# A minibinder on signal peptidase I

The starting design is a 64-residue, three-helix minibinder that lays its second and third helices across a largely hydrophobic patch of signal peptidase I from Chloroflexota. Every structure and binding outcome here is computed, not measured.

Target sequence: MVRLWNYVRSLSLVHVNGDSMAPTFRDGDLLLVSRTQDAVPDRGDLVVLKLQEADDMTHVKRVVGLPGDTIAFDDGSLFVNDGAISELYLGGLPQTLGLESRRWTVANDECFVLGDNRAHSTDSREYGPVPLSTIRGVAKLRIWPIVRRRTRR

Starting binder: DEEEEFIERAKALIEEQDFSEEERALALVVIEFLAEIFEKDATLEEMLENFKEVLKQIKELFKQ

Backbone model:
């Protein structure tokens, strides 16, 4: 009873802004988010971030690196701790190119995040791993639209 | 009106599922959110089709 009530209270609604997560999420998609503080996400989780105090924009990214991970890219492929990761959520191309000299180590209180729209996302490739404290929640579901219909205007 | 009919029919869809208390609570929260954003360009049947897909996601979320 109490756990169910606390779970329901942790849920919130978030609109996706922009296309950095396309095609996984598109601008205007409505997500159900479990708000958690201090929780370490799982690798692959979709997280809602607040990166700057002055910026009220909500950012949605994918966690690809956890505390203690080493992140690198080789020939467009993501490597975590020197193991190649199959990124099925990218739906094939585009690959993540141009980073072969770049390597990141994720600190104990950080995670490494990427937008799924690799060519059109500002993420940890630019600003480095982010503090876990910037995570406002973990997206659980996309609730609208799943069956896409829109006005033609 | 269509919003009230959506809520009633969506609740009936929940009752057709073999849901735990947690799954049911999540589905009911989703109904409330969807009812608030009921758009003039979405038909009742489109909203219900969308909700059926949400119910599938809820099942998958709790099977892990």
């Amino acid at each position: 009873m109490v756990r169910l009530w606390n779970y329901v209270r942790s849920l919130s609604l978030v609109h996706v802004n922009g296309d950095s997560m396309a095609p996984t999420f598109r601008d205007g998609d409505l997500l159900l988010v479990s708000r958690t503080q201090d929780a370490v996400p799982d690798r692959g989780d979709l997280v809602v971030l607040k990166l700057q105090e002055a910026d009220d924009m909500t950012h949605v990214k994918r966690v690809v690196g956890l505390p203690g991970d080493t992140i690198a890219f080789d020939d467009g492929s993501l490597f975590v701790n020197d193991g190649a990761i199959s990124e099925l959520y990218l739906g094939g191309l585009p690959q993540t190119l141009g980073l072969e000299s770049r390597r990141w180590t994720v600190a104990n209180d950080e995670c490494f995040v990427l937008g799924d729209n690799r060519a059109h996302s500002t993420d940890s490739r630019e600003y480095g791993p982010v503090p876990l404290s910037t995570i406002r929640g973990v997206a659980k579901l996309r609730i609208w639209p799943i069956v896409r219909r829109r006005t033609r205007r | 009106d269509e919003e009230e009919e959506f809520i009633e029919r969506a609740k009936a869809l929940i009752e057709e599922q073999d849901f735990s208390e947690e799954e049911r609570a999540l589905a009911l929260v989703v109904i409330e959110f969807l009812a608030e954003i009921f758009e003039k360009d979405a038909t009742l049947e489109e909203m219900l089709e969308n909700f059926k897909e949400v119910l599938k996601q809820i099942k998958e979320l709790f099977k892990q």

The binder's helix 2 runs from target Leu4, over Leu11, Leu13 and Leu32, to Leu30. Helix 3 follows the target from Lys140 through Ile143 and Trp144 to Ile146. Each mutant is compared with the parent sequence, the best design so far, and all mutations are in the binder.

## Helix 3 and its neighbors

If only mutants that improve predicted binding are worth making, does Met47Phe + Asn50Gln + Gln57Leu qualify? It doesn't; predicted binding falls sharply, and no reliable complex emerges. In the parent, Met47 rests on target Trp144, Asn50 hydrogen-bonds to the backbone of Ile143 and Ile146, and Gln57 to that of Arg142. Backbone bonds demand precise reach, which may be lost here, but no single mutation can be blamed.

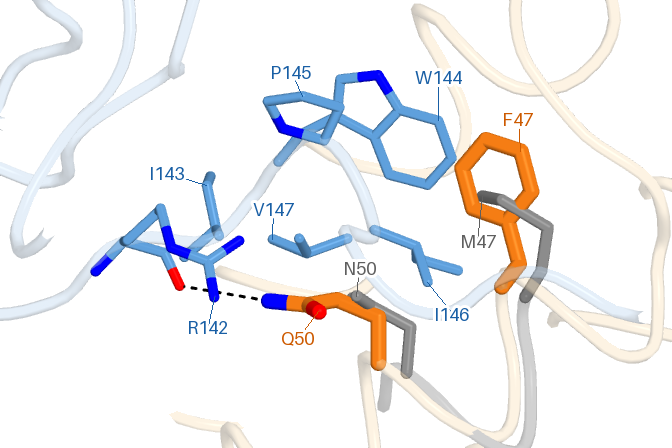
Asn50Gln and Met47Phe beside target Ile143, Trp144 and Ile146, with old side chains gray, new ones orange and target residues blue. Dashes in these pictures mark polar contacts in a single prediction; the text counts only contacts that most of the models share.

Is Gln57Ile alone expected to bind worse than the parent sequence? Yes, it is predicted to be far worse, with no dependable placement. Gln57 lies against target Leu141 while reaching the Arg142 backbone. Isoleucine is nonpolar and branches close to the main chain, and that stiff shape may fit poorly here.

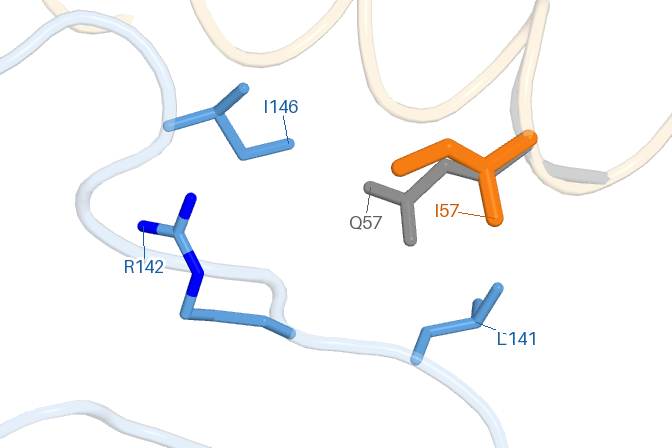
Gln57Ile, overlaid on the parent's pose, near target Leu141, Arg142 and Ile146.

Is Ile37Glu + Gln57Glu + Phe62Tyr likely to gain or lose predicted affinity? Likely neither, so the parent stays. Glu37 gives up target Trp144 but meets Leu13 and hydrogen-bonds to His15, while Tyr62 bonds to Tyr7. Glu57 only grazes the target, suggesting that the Arg142 bond is dispensable. Gains and losses may cancel.

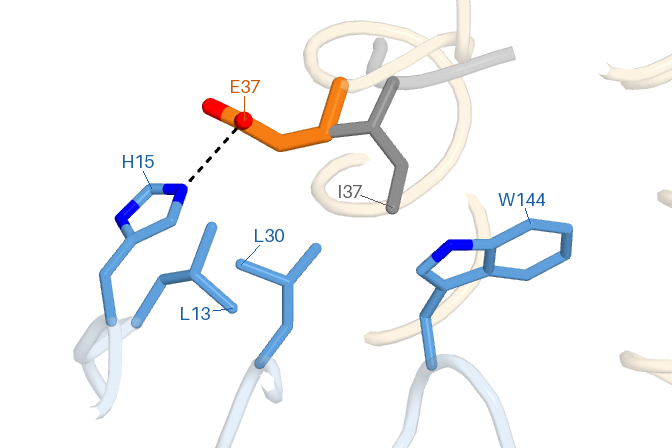
Ile37Glu among target Leu13, His15, Leu30 and Trp144.

## The target's first helix and the hydrophobic center

Is Glu21Tyr + Ala25Leu + Glu53Gln predicted to bind more weakly or more strongly? More weakly, the prediction says. Tyr21 now packs against target Met1 and Leu4, Leu25 adds Val8 to its Leu4 contact, and Gln53 keeps Ile146. The contacts don't explain the loss, but they show that touching more need not help.

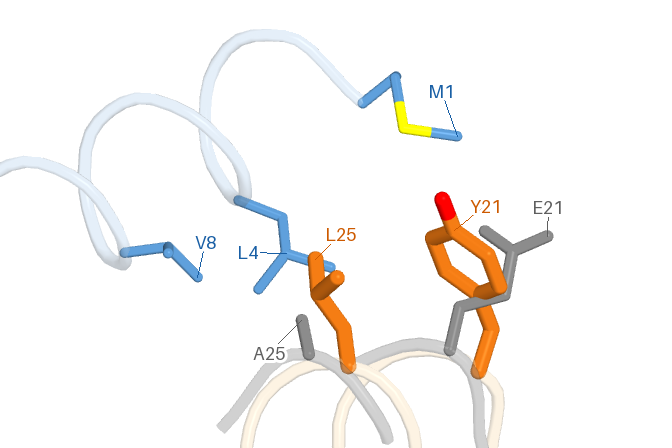
Ala25Leu and Glu21Tyr beside target Met1, Leu4 and Val8.

Does Glu22Ile + Leu34Ile + Asn50Ala push computed affinity up or down? Far down in the prediction, which finds no convincing pose. The parent's Glu22 touches target Leu4, and Leu34 covers Ile143 and Trp144. Alanine cannot make the backbone bonds of Asn50, a plausible cause, though either new isoleucine could contribute.

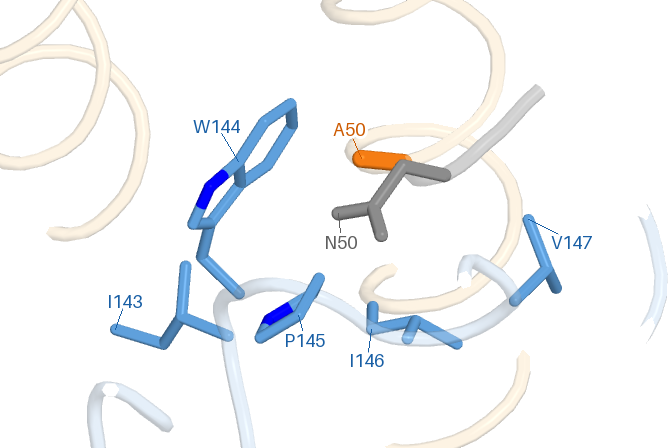
Asn50Ala next to target Ile143, Trp144 and Ile146.

Does Glu21Ser + Val54Lys + Ile58Tyr earn a place as an improvement? It doesn't; predicted binding drops steeply and the placement becomes uncertain. Glu21 and Ile58 only brush the target, whereas Val54 sits against its Ile143 and Ile146. Burying a charge there is probably costly, and the bulky tyrosine may add crowding.

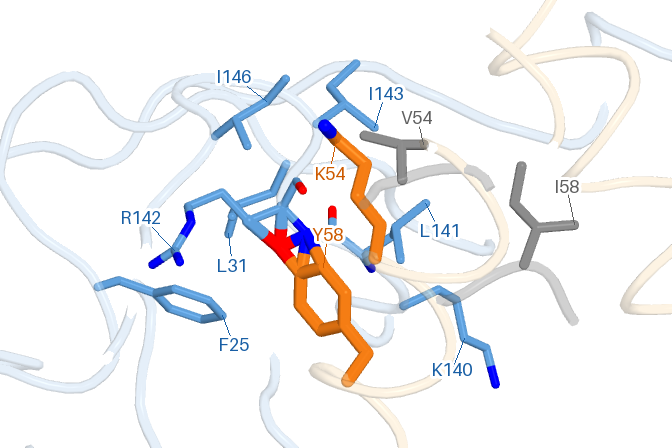
Val54Lys and Ile58Tyr near target Leu141, Ile143 and Ile146.

Should we expect Leu26Val to bind worse than the parent? No, it is predicted to bind better, and it becomes the parent sequence. Leu26 touches target Leu11, Leu32 and Leu141, while the shorter valine touches Tyr7. Binder Val30 gains Leu32 and Phe33 gains Ile143, although Leu34 leaves Trp144 and Gln57 loses its backbone bond. Less bulk may let helix 2 settle more comfortably.

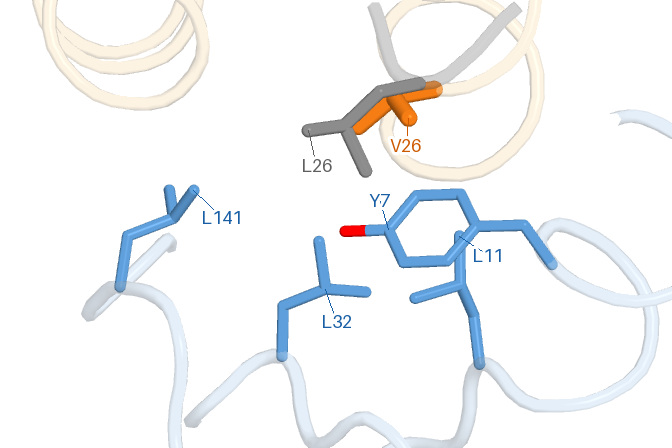
Leu26Val with target Tyr7, Leu11, Leu32 and Leu141.

## Polar contacts and the loops

Is predicted affinity likely to rise or fall with Glu49Asp + Asn50Leu + Leu61Phe? It is likely to fall a long way, and the complex cannot be placed with confidence. In this parent, Glu49 forms a salt bridge with target Arg149, and Leu61 leans on Lys140. Aspartate shortens the acid's reach, while leucine cannot replace the hydrogen bonds of Asn50. Any of the three could matter.

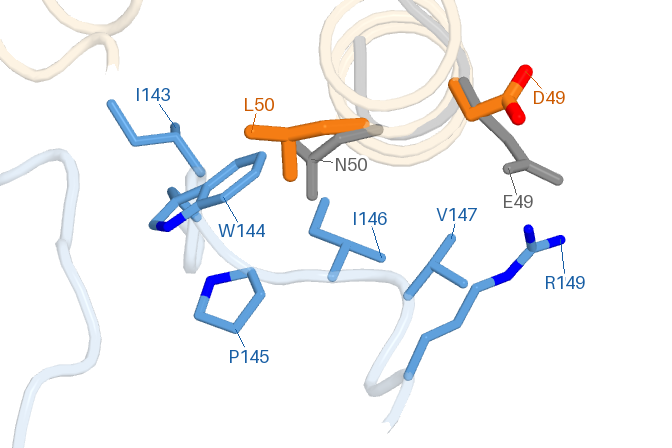
Asn50Leu and Glu49Asp, overlaid on the parent's pose, near target Ile143, Ile146 and Arg149.

Would modelled binding be weaker or stronger with Ser20Thr? Probably neither, and the mutation is not kept. This loop position makes no lasting target contact with either residue, so the extra methyl group has little to act on.

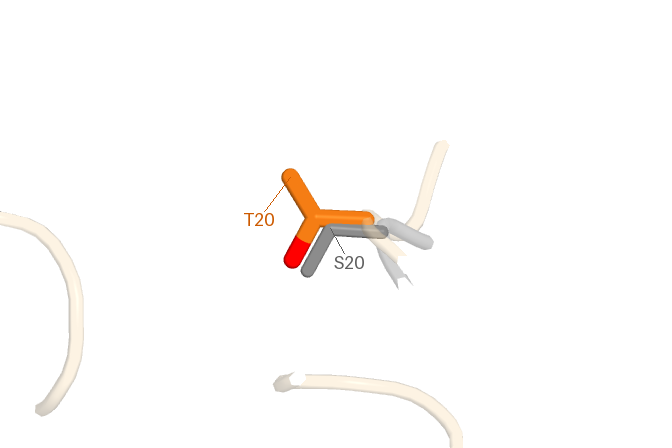
Ser20Thr, with no target residue close enough to draw.

Which way is Glu22Arg + Glu46Thr + Glu49Lys expected to move affinity? Steeply down, as modelled, with no trustworthy pose. Glu22 contacts target Leu4, Glu46 skims Trp144, and Glu49 pairs with Arg149. Removing three acids and adding two bases may create repulsion, particularly between Lys49 and that arginine.

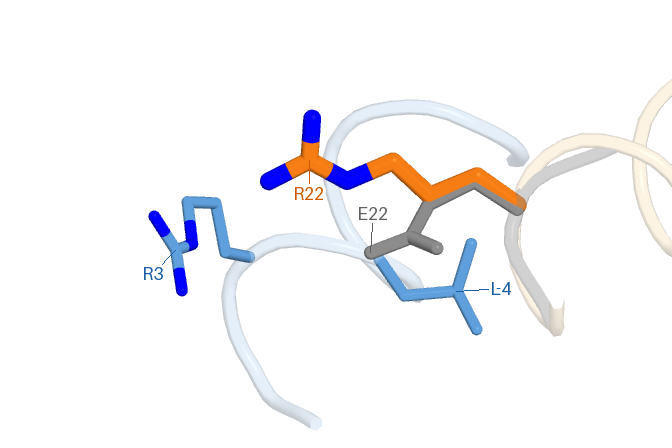
Glu22Arg, overlaid on the parent's pose, beside target Arg3 and Leu4.

With room only for improvements, does Phe38Val + Asp41Arg + Phe62Met make the cut? It does; predicted binding goes up, and all three carry forward. Asp41 has no steady contact, but the longer arginine hydrogen-bonds to the backbone of target Gly28. Binder Val26 also picks up Leu11. Neither Val38 nor Met62 holds a target contact, so arginine is the plausible contributor, though it is not tested alone.

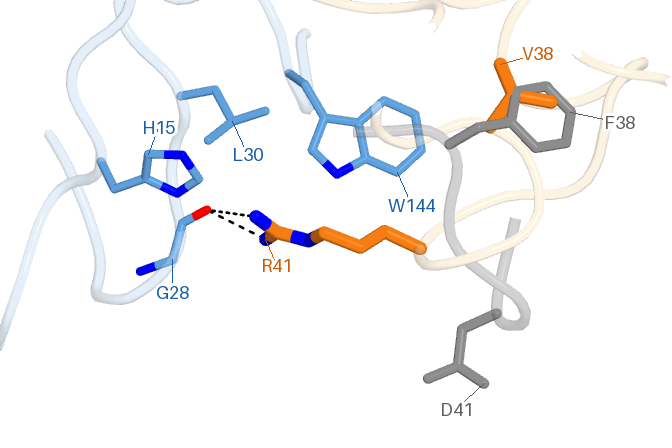
Asp41Arg and Phe38Val, with the old binder overlaid on the new pose, near target His15, Gly28, Leu30 and Trp144.

Is Gln57Asn expected to bind worse than this new parent? No, it should be about the same, and glutamine stays. The shorter amide trades packing against target Leu141 for glancing contact with Leu141 and Ile146. As with glutamate, a polar side chain seems acceptable here even when it contributes little.

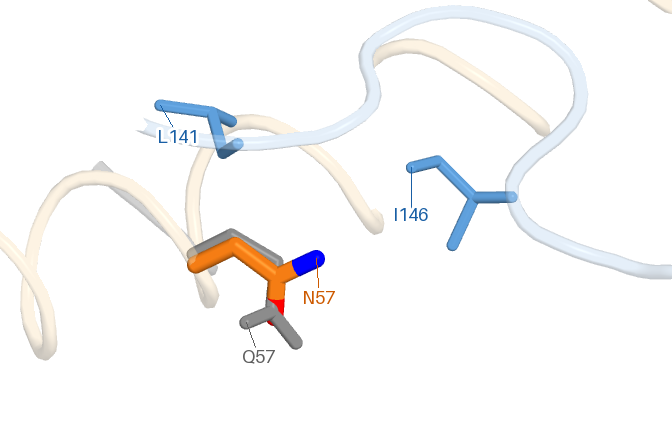
Gln57Asn near target Leu141 and Ile146.

Is Arg41Ile likely to gain or lose predicted affinity? It is likely to lose. Isoleucine packs against target Trp144 but cannot bond to the Gly28 backbone. Since this mutation stands alone, it suggests that arginine's long, polar reach is worth more here than another hydrophobic contact.

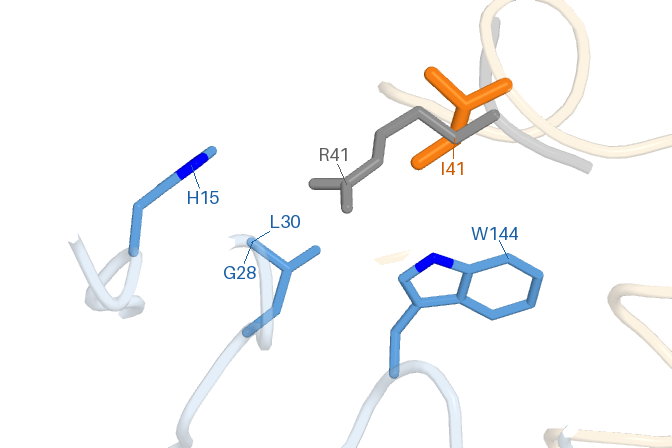
Arg41Ile among target His15, Gly28, Leu30 and Trp144.

## Along helix 2 and around it

Would Glu22Ala + Ile37Tyr + Gln57Arg be expected to bind more weakly or more strongly? More strongly, by the prediction, and it becomes the parent sequence. Tyr37 leaves target Trp144 to lie against Leu13, His15 and Leu30, hydrogen-bonding to His15 as well. Arg57 spans Leu141 and Ile146, Ala22 keeps Leu4, and Arg41 gains Leu30. Tyrosine's ring and hydroxyl seem suited to this partly polar spot, but the credit belongs to the set.

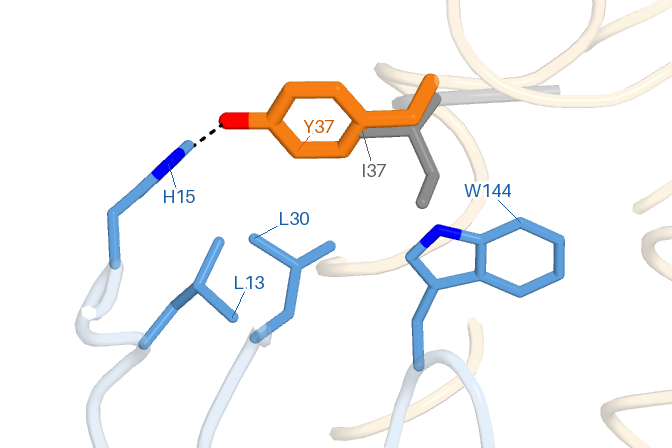
Ile37Tyr with target Leu13, His15, Leu30 and Trp144.

Does Glu16Ala nudge computed affinity up or down? Neither, it seems, so it is left out. This helix 1 position has no steady contact with the target before or after, and its charge appears unimportant.

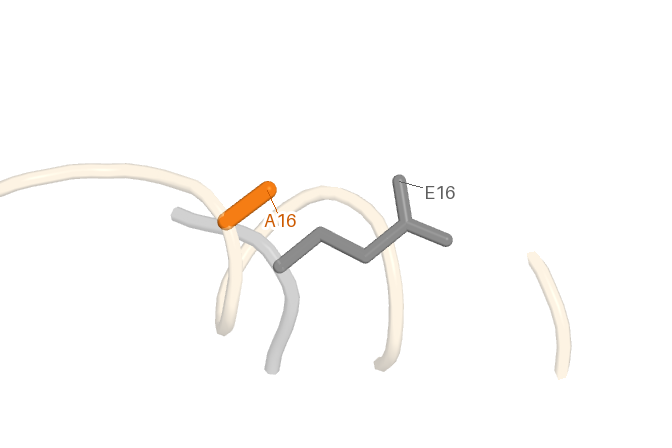
Glu16Ala, with no target residue within drawing range.

Does Ala42Gly count as an improvement? It doesn't; predicted binding is flat, and alanine stays. Removing the methyl group leaves only a light touch on target Trp144, so that small contact seems to matter little.

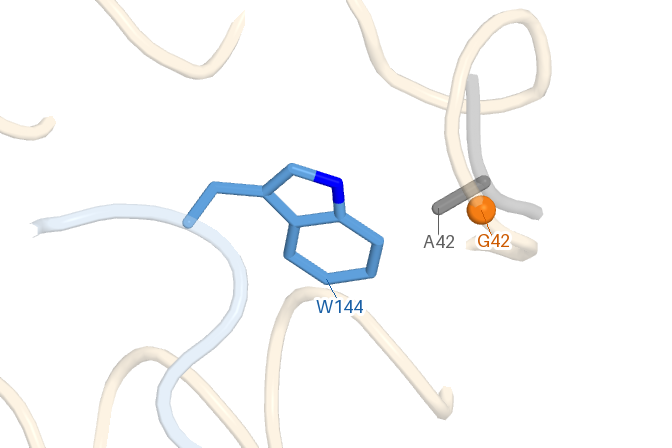
Ala42Gly beside target Trp144.

Is Val30Leu + Phe33Glu + Leu34Met expected to bind worse than the parent? Yes, far worse in the prediction. Phe33 covers target Leu11, Ser12, Leu13, Leu32 and Ile143, but glutamate retains only Leu13. Leu30 of the mutant swaps target Leu32 for Leu13, Met34 scarcely reaches Ile143, and Arg41 loses its Gly28 bond. A charge replacing the central ring is the likeliest cause, though it is not isolated.

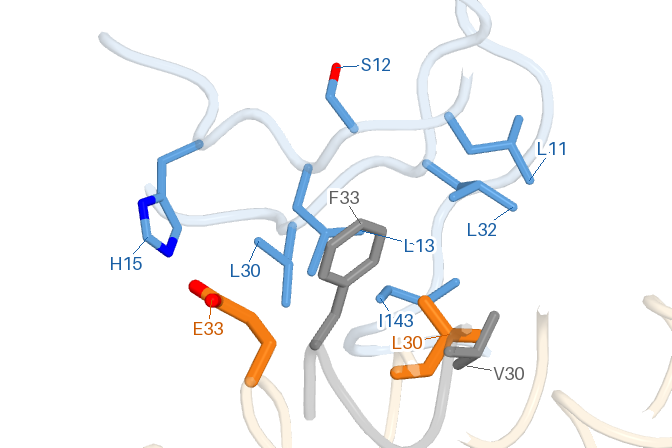
Phe33Glu and Val30Leu near target Leu11, Leu13, Leu32 and Ile143.

Is Leu13Met in the binder likely to gain or lose modelled affinity? Likely neither, and the parent is unchanged. This helix 1 residue stays clear of the target in both forms, and one hydrophobic side chain apparently serves as well as the other.

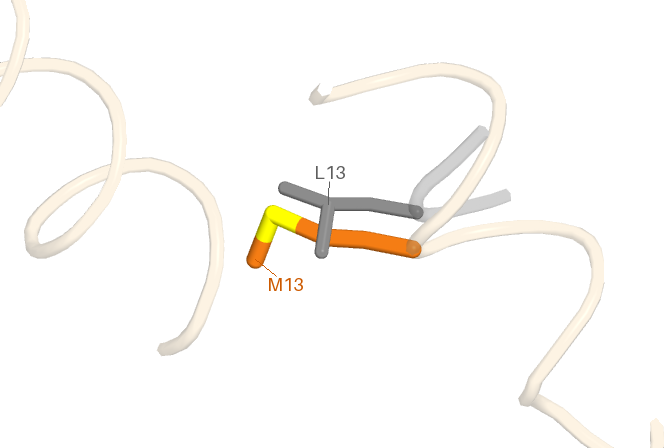
Binder Leu13Met, with no target residue near enough to show.

Would predicted binding be weaker or stronger with Ala25Leu + Ala42Leu + Asn50Ile? Much weaker, most likely, with no well-defined pose. The leucines add bulk where alanines already touch target Leu4 and Trp144, and isoleucine removes the side-chain bonds from Asn50 to the target backbone. Crowding and lost hydrogen bonds could both contribute.

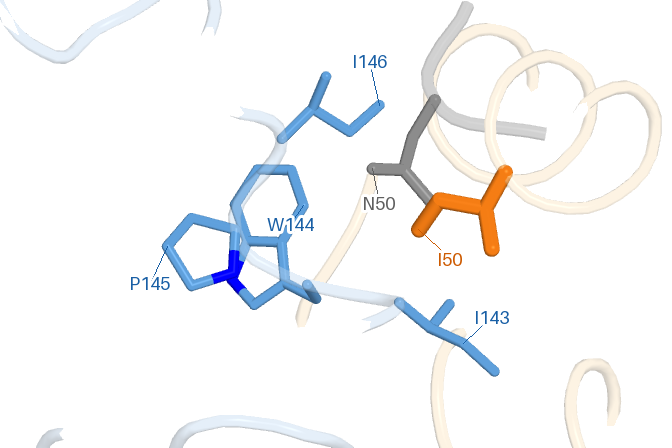
Asn50Ile beside target Ile143, Trp144 and Ile146.

## The whole interface

The best design carries Glu22Ala + Leu26Val + Ile37Tyr + Phe38Val + Asp41Arg + Gln57Arg + Phe62Met. It is predicted to bind far better than the starting design, with a confidently modelled interface.

Final binder: DEEEEFIERAKALIEEQDFSEAERAVALVVIEFLAEYVEKRATLEEMLENFKEVLKRIKELMKQ

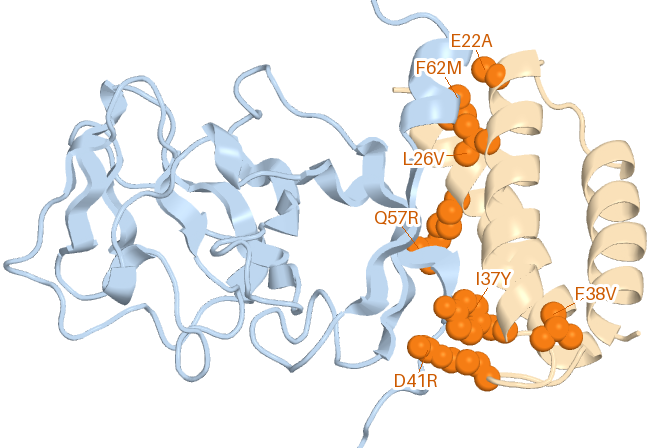
The final complex, with the target pale blue, the binder pale orange and side chains that differ from the start as orange spheres.

The predictions favor a hydrophobic center with well-placed hydrogen bonds around it. Binder Val29, Val30, Phe33, Leu34 and Val54 cover target Leu11, Leu13, Leu32, Ile143 and Ile146, while Met47 rests on Trp144. Toward the target's first helix, small side chains are favored: valine over leucine at binder position 26 and, less certainly, alanine at 22 and 25.

At the rim, the predictions favor Tyr37 against target His15 and Arg41 reaching His15 and the Gly28 backbone. Asn50 is best kept for its bonds to the backbone of Ile143 and Ile146: every mutant replacing it fares far worse, although each carries other mutations too. Position 57 accepts several polar side chains. The predictions argue against isoleucine at 41 or 57 and, from combined mutations only, against charges at 33 or 54, a positive residue facing target Arg149, and extra bulk near target Leu4.